# Side-chain replacements in a nanobody designed against barstar

The nanobody covered a surface of barstar, the inhibitor of the ribonuclease barnase, made of a short helical stretch and the loops around it. This patch offered aromatic and aliphatic side chains alongside exposed backbone groups. All structures and binding effects described here were computed, and none was measured.

Target sequence (barstar): MRFVEARDVEAEIEAQCDEAQESGKLPLPVYPEPTKDDLMRAFARRLSFPSYFGRNLDAFADAMRDFTYAMTGPSTIILGEHEDMQGTDTMAAVEEILAETEDQASSVFPLEVVVVRAPRA

Starting binder sequence: QVQLVESGGGLVQAGGSLRLSCAASGSLSNILVTGWYRQAPGKQRELVAAISGSGITGYADSVKGRFTISRDNAKNTVYLQMNSLKPGDTAVYYCNLAQRRDGARVNYWGQGTQVTVSS

In silico complex, binder last:
């Protein structure tokens, strides 16, 4: 899992999406969200989680595993960190789940995760 | 709403061949991918081969050149031809089908079929 620092997080997300496309990968951008609930909703929308998704971290881990079973080709998730999520236990748990998902994804359709964040003060 | 039934497993000597079948029934629209997974005792379930709705195939490095995935759309059946079997291929093989329903990704799993490769 890669971390990228950028002052303009959304502009860097777009650059990472362009890089993924040029490499023949499906870009899956998740833009910055200020709360856990909004972040979980953003993942559910981008990755097409089932309607029963409960928007909590245990449900997120399960949904990420199921996402890997539904992959149709190599993919890159590009997660933008919102400043209000910086240093939170929630963001740490999301990153850990994504790192585990990246490691568990099959080499048949590999998954790369990129986290884009602003420099810390 | 989708049922998957695996068949074709069994006991085979190293160097032998088996063909697994995954017959799908139920509401079979908007199929994203069908894949064969395997799980050996004490190991995590791993994807072995996949075929997308458009017919794109992919294989794990450990089975490339030995295993072939194929689909018969008329029978709604996906096959895994396994040649040059090795004891390390011993596992329960599971069929998975991923479908898009109402904007969401949904996975279905079969019950599994045992493959045992003796030396």
């Amino acid at each position: 899992m890669r971390f990228v620092e950028a002052r303009d997080v959304e502009a860097e997300i777009e650059a990472q999406c362009d890089e993924a496309q040029e490499s023949g990968k499906l870009p899956l951008p998740v833009y910055p969200e200020p709360t856990k609930d909004d972040l979980m909703r953003a993942f559910a929308r981008r990755l097409s989680f089932p309607s029963y998704f409960g928007r909590n971290l245990d449900a997120f881990a399960d949904a990420m595993r199921d996402f890997t079973y539904a992959m149709t080709g190599p993919s890159t998730i590009i997660l933008g960190e919102h400043e209000d999520m910086q240093g939170t236990d929630t963001m740490a748990a999301v990153e850990e789940i994504l790192a585990e998902t990246e490691d568990q994804a099959s080499s048949v359709f590999p998954l790369e995760v990129v986290v884009v964040r602003a420099p810390r003060a | 709403q989708v049922q998957l039934v695996e068949s074709g497993g069994g006991l085979v000597q190293a160097g032998g061949s088996l063909r697994l079948s995954c017959a799908a029934s139920g509401s079979l629209s908007n199929i994203l991918v069908t894949g064969w997974y395997r799980q050996a005792p004490g190991k995590q379930r791993e994807l072995v081969a996949a075929i997308s709705g458009s017919g794109i195939t992919g294989y794990a490095d450990s089975v490339k050149g030995r295993f072939t995935i194929s689909r018969d759309n008329a029978k709604n059946t996906v096959y895994l031809q396994m040649n040059s079997l090795k004891p390390g291929d011993t596992a329960v093989y599971y069929c998975n089908l991923a479908q898009r329903r109402d904007g969401a990704r949904v996975n279905y799993w079969g019950q599994g079929t045992q493959v045992t490769v003796s030396s």

Residues are numbered sequentially along each chain, without an antibody numbering scheme. In the starting model, the binder's framework residues Tyr37 and Trp109 lay against barstar's helical Tyr69, while its Leu47 and Ala50 covered the target loop bearing Ser106, Val108 and Phe109. CDR1 met barstar Ala70 and Thr72, and CDR3 extended from the helix to barstar Ser48. Each trial made replacements in the current lead, initially the starting binder, and was compared with it.

## Trial 1: D102G+A104G

In CDR3, Asp102 had no persistent target contact, and Ala104 only grazed barstar Ser48, Phe49 and Pro50. The variant gave a predicted loss of affinity and was dropped. The glycines had the same contacts as their predecessors, but binder Arg105 lost a hydrogen bond to the backbone of barstar Leu47. Added loop flexibility may have been responsible.

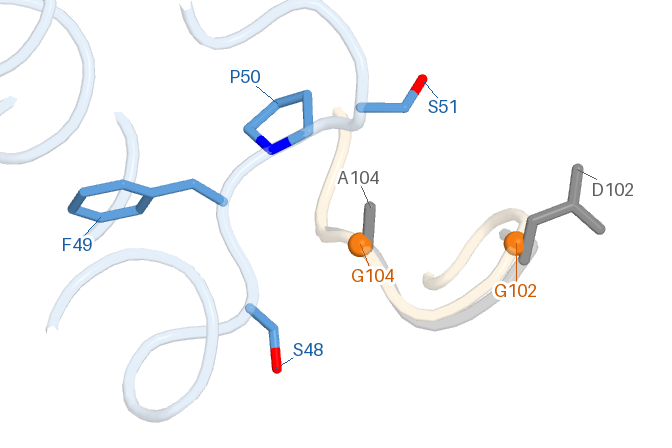
D102G+A104G near barstar Ser48, Phe49, Pro50 and Ser51, with old side chains in gray, new ones in orange and target residues in blue. Dashes in these pictures mark polar contacts in a single prediction; a bond that most other predictions lack is treated as absent in the text.

## Trial 2: L32Q

Leu32 of CDR1 rested against barstar Thr72. Modelling placed L32Q below the current lead, which was retained. No reliable bound arrangement emerged, possibly because this design still depended on the nonpolar contact that leucine supplied.

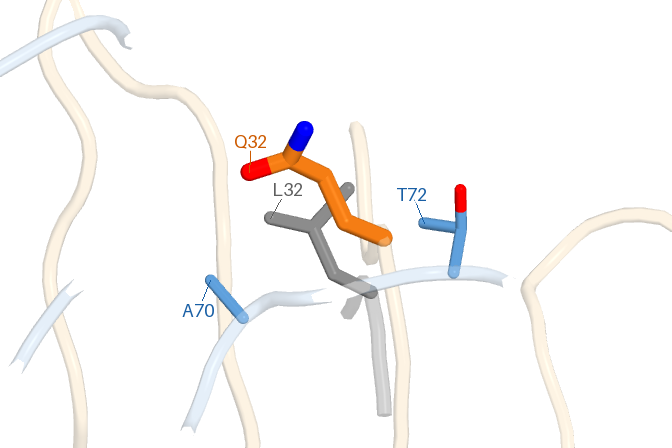
L32Q beside barstar Ala70 and Thr72.

## Trial 3: A98S

Ala98 of CDR3 sat against barstar Ala70. A98S was predicted to weaken binding and was discarded. The complex could not be modelled with confidence. A hydroxyl facing a methyl group would shed water without gaining a partner, a plausible cost here.

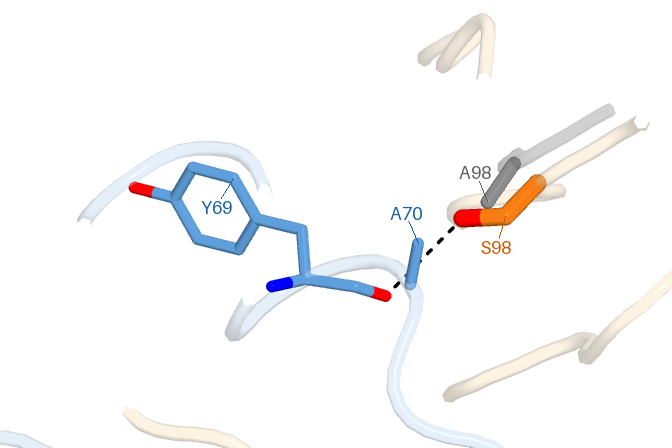
A98S beside barstar Tyr69 and Ala70.

## Trial 4: D102G+R105I

Asp102 lacked a steady partner, whereas Arg105 of CDR3 hydrogen-bonded to the backbone of barstar Leu47 and Ala70, paired backbone to backbone with Ser48, and lay against Ser48, Phe67 and Ala70. Predicted affinity fell, and neither replacement was kept. Ile105 still touched barstar Ser48 and Ala70 but made none of the hydrogen bonds, a likely contributor to the loss. Gly102 remained out of contact.

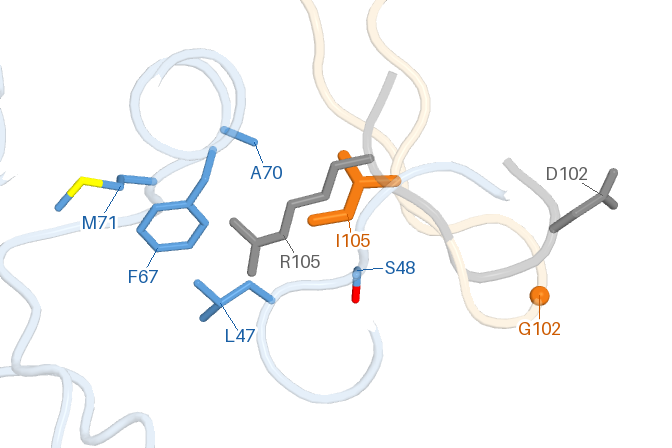
D102G+R105I with barstar Leu47, Ser48, Phe67, Ala70 and Met71.

## Trial 5: V33K+A104G

Val33 of CDR1 contacted barstar Ala70, and Ala104 brushed the target's Ser48 loop. The calculation placed V33K+A104G above the current lead, which it succeeded.

Lys33 hydrogen-bonded to the backbone of barstar Tyr69 and lay along Ala70, Thr72 and Phe109. Binder Leu47 also reached barstar Phe109, although Arg105 lost its links to barstar Leu47 and Phe67. Lysine's long hydrocarbon stem and terminal amine plausibly suited a nonpolar surface bordered by backbone carbonyls. Gly104 added no contact, but the two replacements were not tested separately.

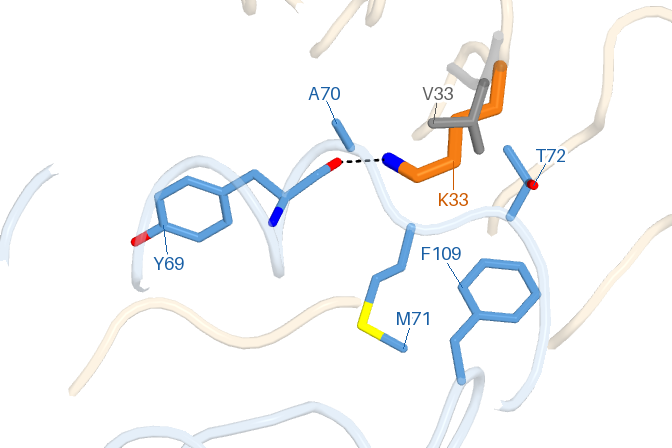
V33K among barstar Tyr69, Ala70, Met71, Thr72 and Phe109.

## Trial 6: G58N+R100Y

Gly58 of CDR2 lay just within reach of barstar Val108, and Arg100 of CDR3 hydrogen-bonded to barstar Ser48. The pair was predicted to weaken binding greatly and was rejected. No dependable model of the complex resulted. Crowding near Val108 or loss of the arginine's hydrogen bond could have contributed.

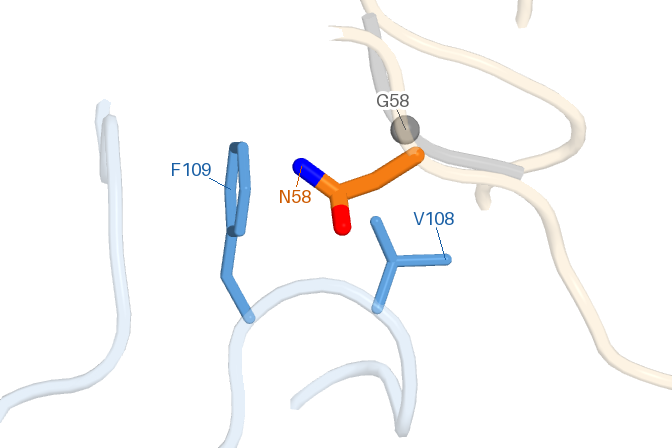
G58N near barstar Val108 and Phe109.

## Trial 7: G58D+Y59F

Gly58 and its CDR2 neighbor Tyr59 both skimmed barstar Val108. The variant showed a large predicted loss of affinity, leaving the lead unchanged. Its placement on the target was uncertain. Since Y59F removed only a hydroxyl, a charge introduced beside a nonpolar loop seemed the likelier cause, though this was not isolated.

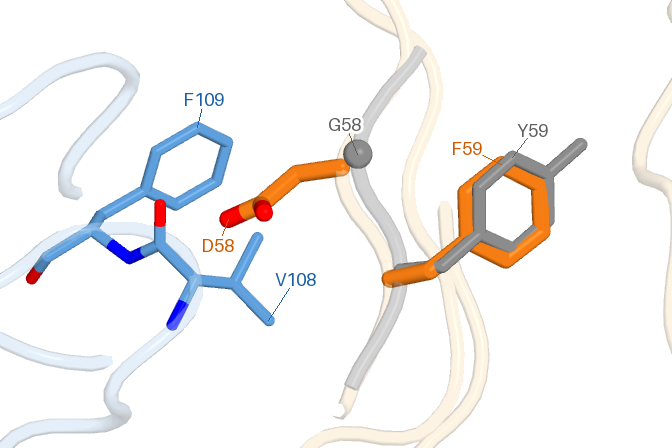
G58D+Y59F, laid onto the earlier design's pose, near barstar Val108 and Phe109.

## Trial 8: Y59I+D102G

Tyr59 made only marginal contact with barstar Val108, and Asp102 made no lasting contact. Modelling ranked Y59I+D102G above the current lead, and both replacements were carried forward. Ile59 and Gly102 engaged the target no more than their predecessors, although binder Gln44 now met barstar Gln104. Local contacts did not explain the gain, and D102G had also appeared in two losing variants.

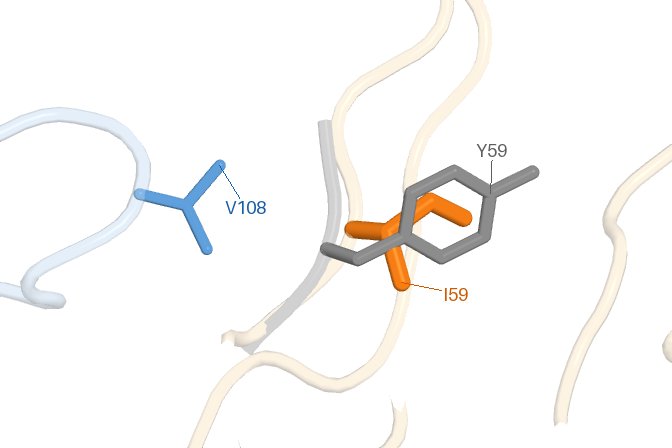
Y59I near barstar Val108.

## Trial 9: K33D+G104I

In the current lead, Lys33 bonded to the backbone of barstar Tyr69 and lay against Met71, Thr72 and Phe109, while Gly104 grazed the target's Ser48 loop. K33D+G104I was expected to weaken binding severely and was not kept. No credible bound arrangement was found. A short carboxylate cannot donate a hydrogen bond to a carbonyl, and isoleucine may also have strained CDR3.

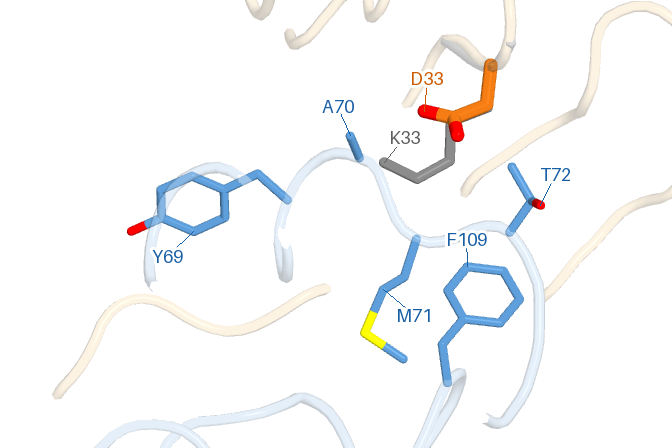
K33D, laid onto the earlier design's pose, with barstar Tyr69, Ala70, Met71, Thr72 and Phe109.

## Trial 10: K33F+G104V

These replacements again involved Lys33, bonded to the barstar Tyr69 backbone, and Gly104, at the edge of the target's Ser48 loop. Predicted affinity dropped sharply, so the lead stood. The binder's position was again unresolved. Phenylalanine offered no side-chain hydrogen-bond donor, but this trial and the previous one both put a branched residue at 104, leaving the cause ambiguous.

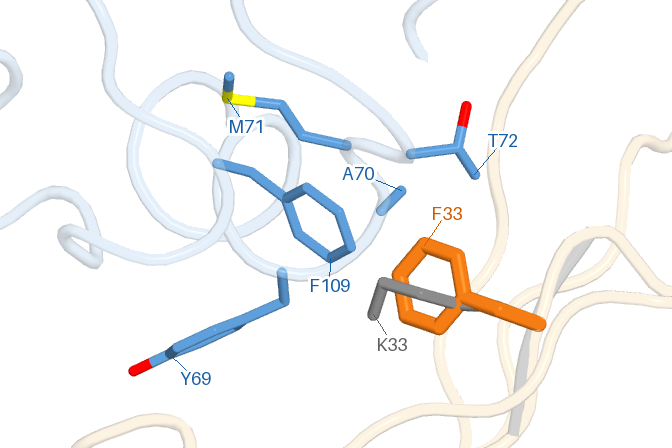
K33F, laid onto the earlier design's pose, with barstar Tyr69, Ala70, Met71, Thr72 and Phe109.

## Trial 11: A98F

Ala98 still faced barstar Ala70. The calculation put A98F about level with the current lead, and alanine was retained.

Phe98 contacted barstar Tyr69 as well as Ala70, and the binder shifted. New hydrogen bonds joined its Lys33 to the barstar Met71 backbone and its Asp61 to barstar Ser107, while its Ser52 met barstar Thr72. However, Lys33 left barstar Thr72 and Phe109, and binder Tyr37 left barstar Tyr69. The ring apparently traded one set of contacts for another.

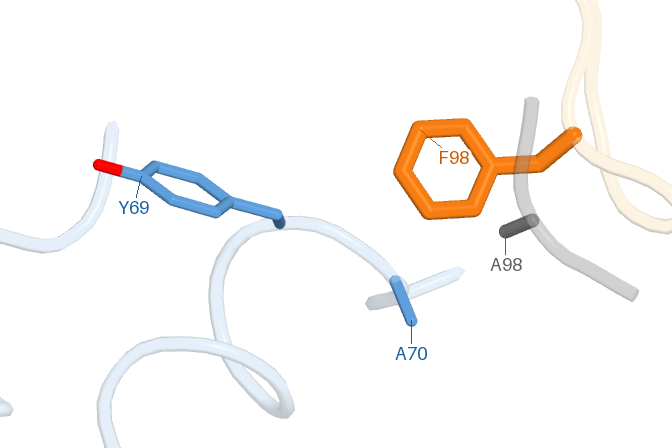
A98F beside barstar Tyr69 and Ala70.

## Trial 12: L32N+G58P

Leu32 by now only brushed barstar Ala70 and Thr72, and Gly58 remained at the fringe of barstar Val108. L32N+G58P was predicted to weaken binding substantially and was set aside. No trustworthy complex was obtained. All three substitutes for Gly58 had accompanied large losses, suggesting a need for glycine's small size or backbone freedom, although each came with a second replacement.

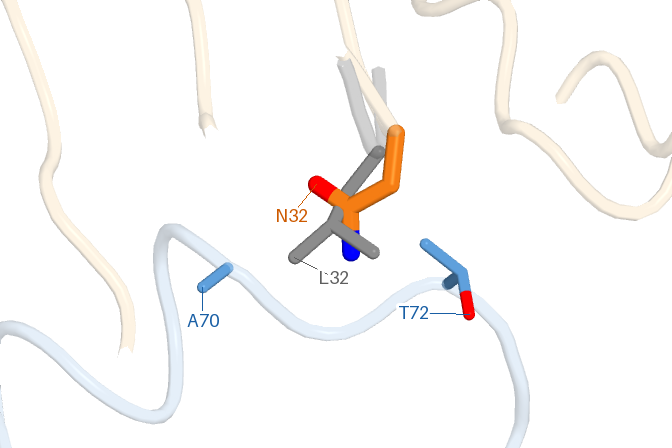
L32N, laid onto the earlier design's pose, near barstar Ala70 and Thr72.

## Trial 13: K33I+I59Y

Lys33 combined its bond to the barstar Tyr69 backbone with contacts to Met71, Thr72 and Phe109, while Ile59 skimmed barstar Val108. The variant gave a predicted loss of affinity and was not adopted.

Ile33 lay against barstar Ala70, Thr72 and Phe109 without the hydrogen bond, and the restored Tyr59 stayed peripheral. Binder Arg105 regained barstar Phe67, while Gln44 lost barstar Gln104. Nonpolar contact alone may have been insufficient at 33, but the reversion at 59 could also have mattered.

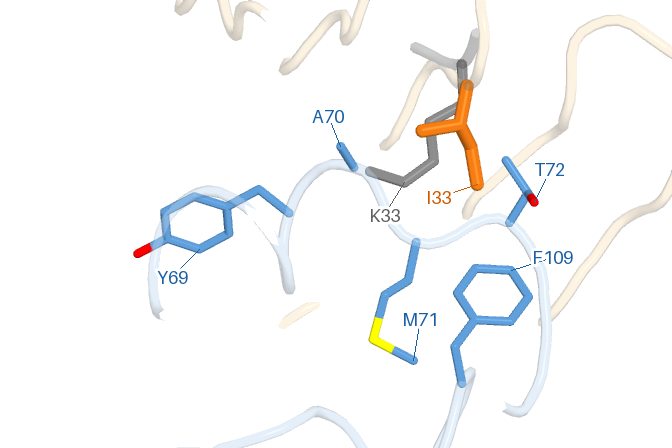
K33I among barstar Tyr69, Ala70, Met71, Thr72 and Phe109.

## Trial 14: K33N+R101A

Lys33 both bonded to and lay along the target, whereas Arg101 of CDR3 had no stable partner there. Modelling placed K33N+R101A far below the current lead, which was kept.

Asn33 hydrogen-bonded to the backbone of barstar Tyr69 and Met71 but lacked lysine's nonpolar contacts, and Ala101 stayed clear of the target. Binder Ser52 and Asp61 gained contacts, but Gln44 and Leu47 each lost one, and Arg105 lost its backbone pairing with barstar Ser48. Hydrogen bonding alone seemed insufficient at 33, though R101A may also have disturbed CDR3.

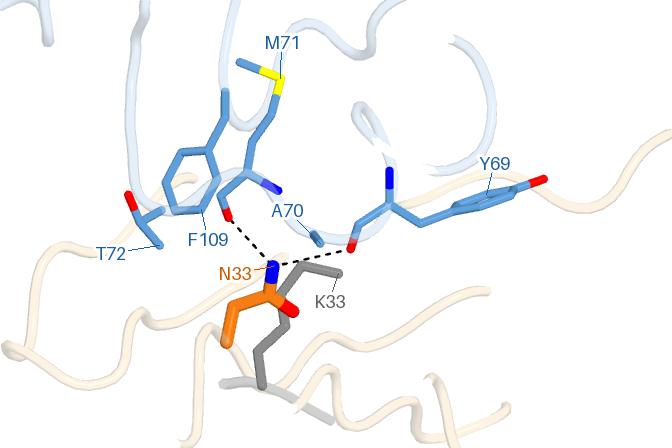
K33N among barstar Tyr69, Ala70, Met71, Thr72 and Phe109.

## Trial 15: L32Q+R105I

Leu32 lightly touched barstar Ala70 and Thr72. Arg105 paired backbone to backbone with barstar Ser48 and rested against Ser48 and Ala70. L32Q+R105I was predicted to improve binding and became the current lead.

Gln32 hydrogen-bonded to the barstar Ala70 backbone, and Ile105 preserved the arginine's remaining contacts. Binder Lys33 gained a bond to the barstar Met71 backbone but left Phe109, while the binder's Gln44 and Asn107 lost contact with barstar Gln104 and Tyr69, respectively. Both replacements had featured in losses in trials 2 and 4. By now, however, Leu32 hardly touched the target and Arg105 made no side-chain hydrogen bonds to it, so replacing them probably cost less.

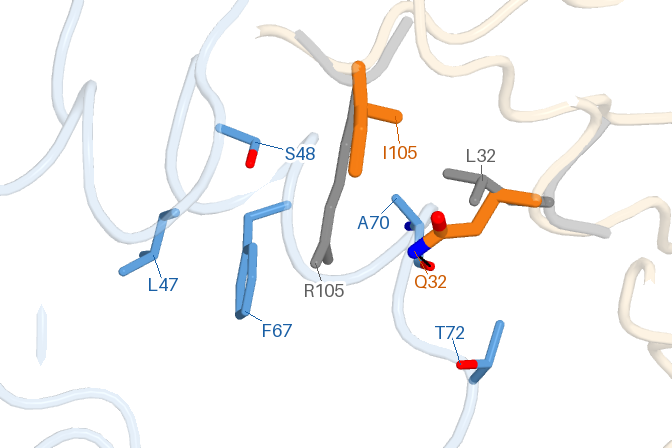
L32Q+R105I with barstar Leu47, Ser48, Phe67, Ala70 and Thr72.

## Trial 16: R100Y+I105V

Arg100 hydrogen-bonded to barstar Ser48, while Ile105 paired with that residue's backbone and contacted Ser48 and Ala70. Predicted affinity decreased, and the variant was dropped. Tyr100 merely grazed barstar Ser48, Val105 kept only the backbone pairing, and binder Gln32 lost its bond to barstar Ala70. Either the missing polar contacts or valine's shorter reach could have accounted for the loss.

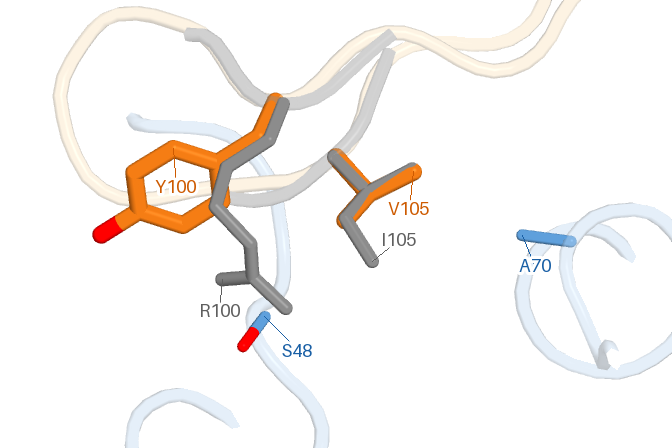
R100Y+I105V near barstar Ser48 and Ala70.

## Trial 17: S52I

Ser52 of CDR2 sat at the limit of contact with barstar Thr72. The calculation placed S52I above the current lead, and it was carried forward. Ile52 settled against barstar Thr72, while binder Lys33 left that residue and Gln32 lost its bond to barstar Ala70. The gain belonged to this single replacement, probably because a larger nonpolar side chain covered the threonine's methyl group better.

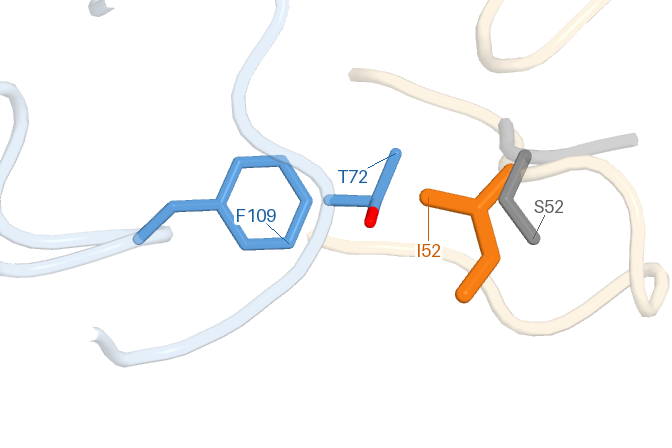
S52I beside barstar Thr72 and Phe109.

## Trial 18: I59M+I105F

Ile59 skimmed barstar Val108, and Ile105 lay against barstar Ser48 while pairing with its backbone. I59M+I105F was predicted to weaken binding and was not retained.

Met59 remained peripheral. Phe105 kept the Ser48 interactions and also reached barstar Phe49, Asp66, Phe67 and Ala70, while binder Lys33 regained barstar Phe109. The wider contact did not explain the loss, which could have arisen from either replacement.

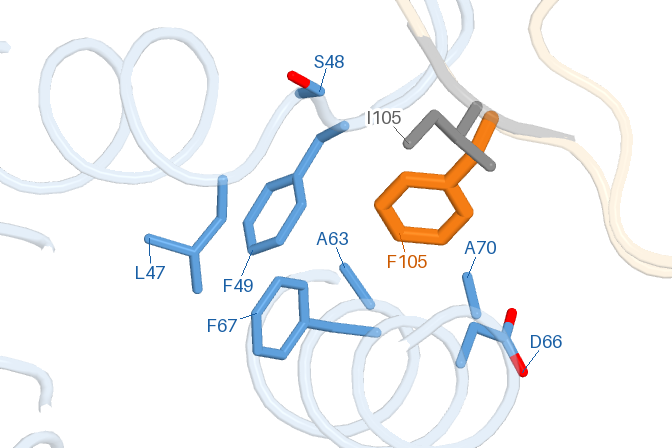
I105F among barstar Leu47, Ser48, Phe49, Ala63, Asp66, Phe67 and Ala70.

## Final design

The best design was the lead from trial 17, carrying L32Q+V33K+S52I+Y59I+D102G+A104G+R105I. Its predicted binding was far better than that of the starting nanobody, and its interface was modelled with confidence.

Final binder sequence: QVQLVESGGGLVQAGGSLRLSCAASGSLSNIQKTGWYRQAPGKQRELVAAIIGSGITGIADSVKGRFTISRDNAKNTVYLQMNSLKPGDTAVYYCNLAQRRGGGIVNYWGQGTQVTVSS

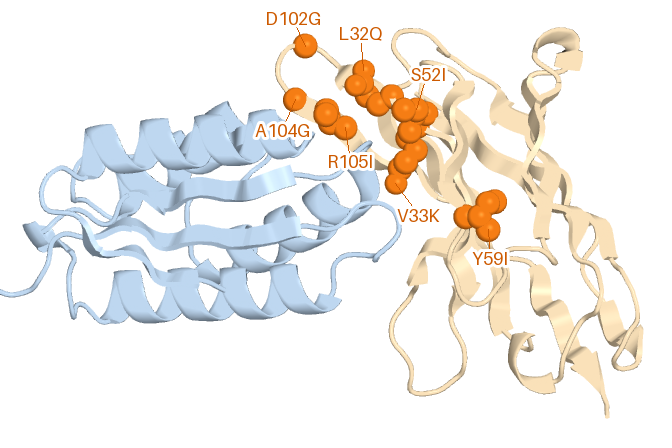
The whole final complex, with barstar in pale blue, the binder in pale orange and side chains that differ from the start as orange spheres.

## What the predictions favor against barstar

The modelled interface centered on barstar Tyr69 and Ala70. The predictions favored keeping the binder's aromatic Tyr37 and Trp109 against Tyr69, with Tyr37 also bonding to its backbone, and Asn107 bonded to the barstar Asp66 backbone. The binder's aliphatic Leu47 and Ala50 covered the target's Ser106, Val108 and Phe109. These positions were never varied, so their support came from contacts alone.

Among the varied binder positions, 33 appeared to need both nonpolar length and a donor for the barstar Tyr69 backbone, as lysine provided, although it was always changed alongside another residue. Position 52 favored isoleucine against barstar Thr72, and 98 a nonpolar residue against barstar Ala70, where alanine sufficed. At 105, isoleucine served in the later designs, with its backbone paired to barstar Ser48. Gln32, Ile59, Gly102 and Gly104 were carried along without firm final contacts or separately established benefits.

The predictions disfavored serine at 98 and, on evidence from paired replacements only, any of the tested substitutes for Gly58 or Lys33, tyrosine at 100 and branched residues at 104. More contacts did not reliably mean better predicted binding, and replacements that had accompanied a loss in one design could accompany a gain in another.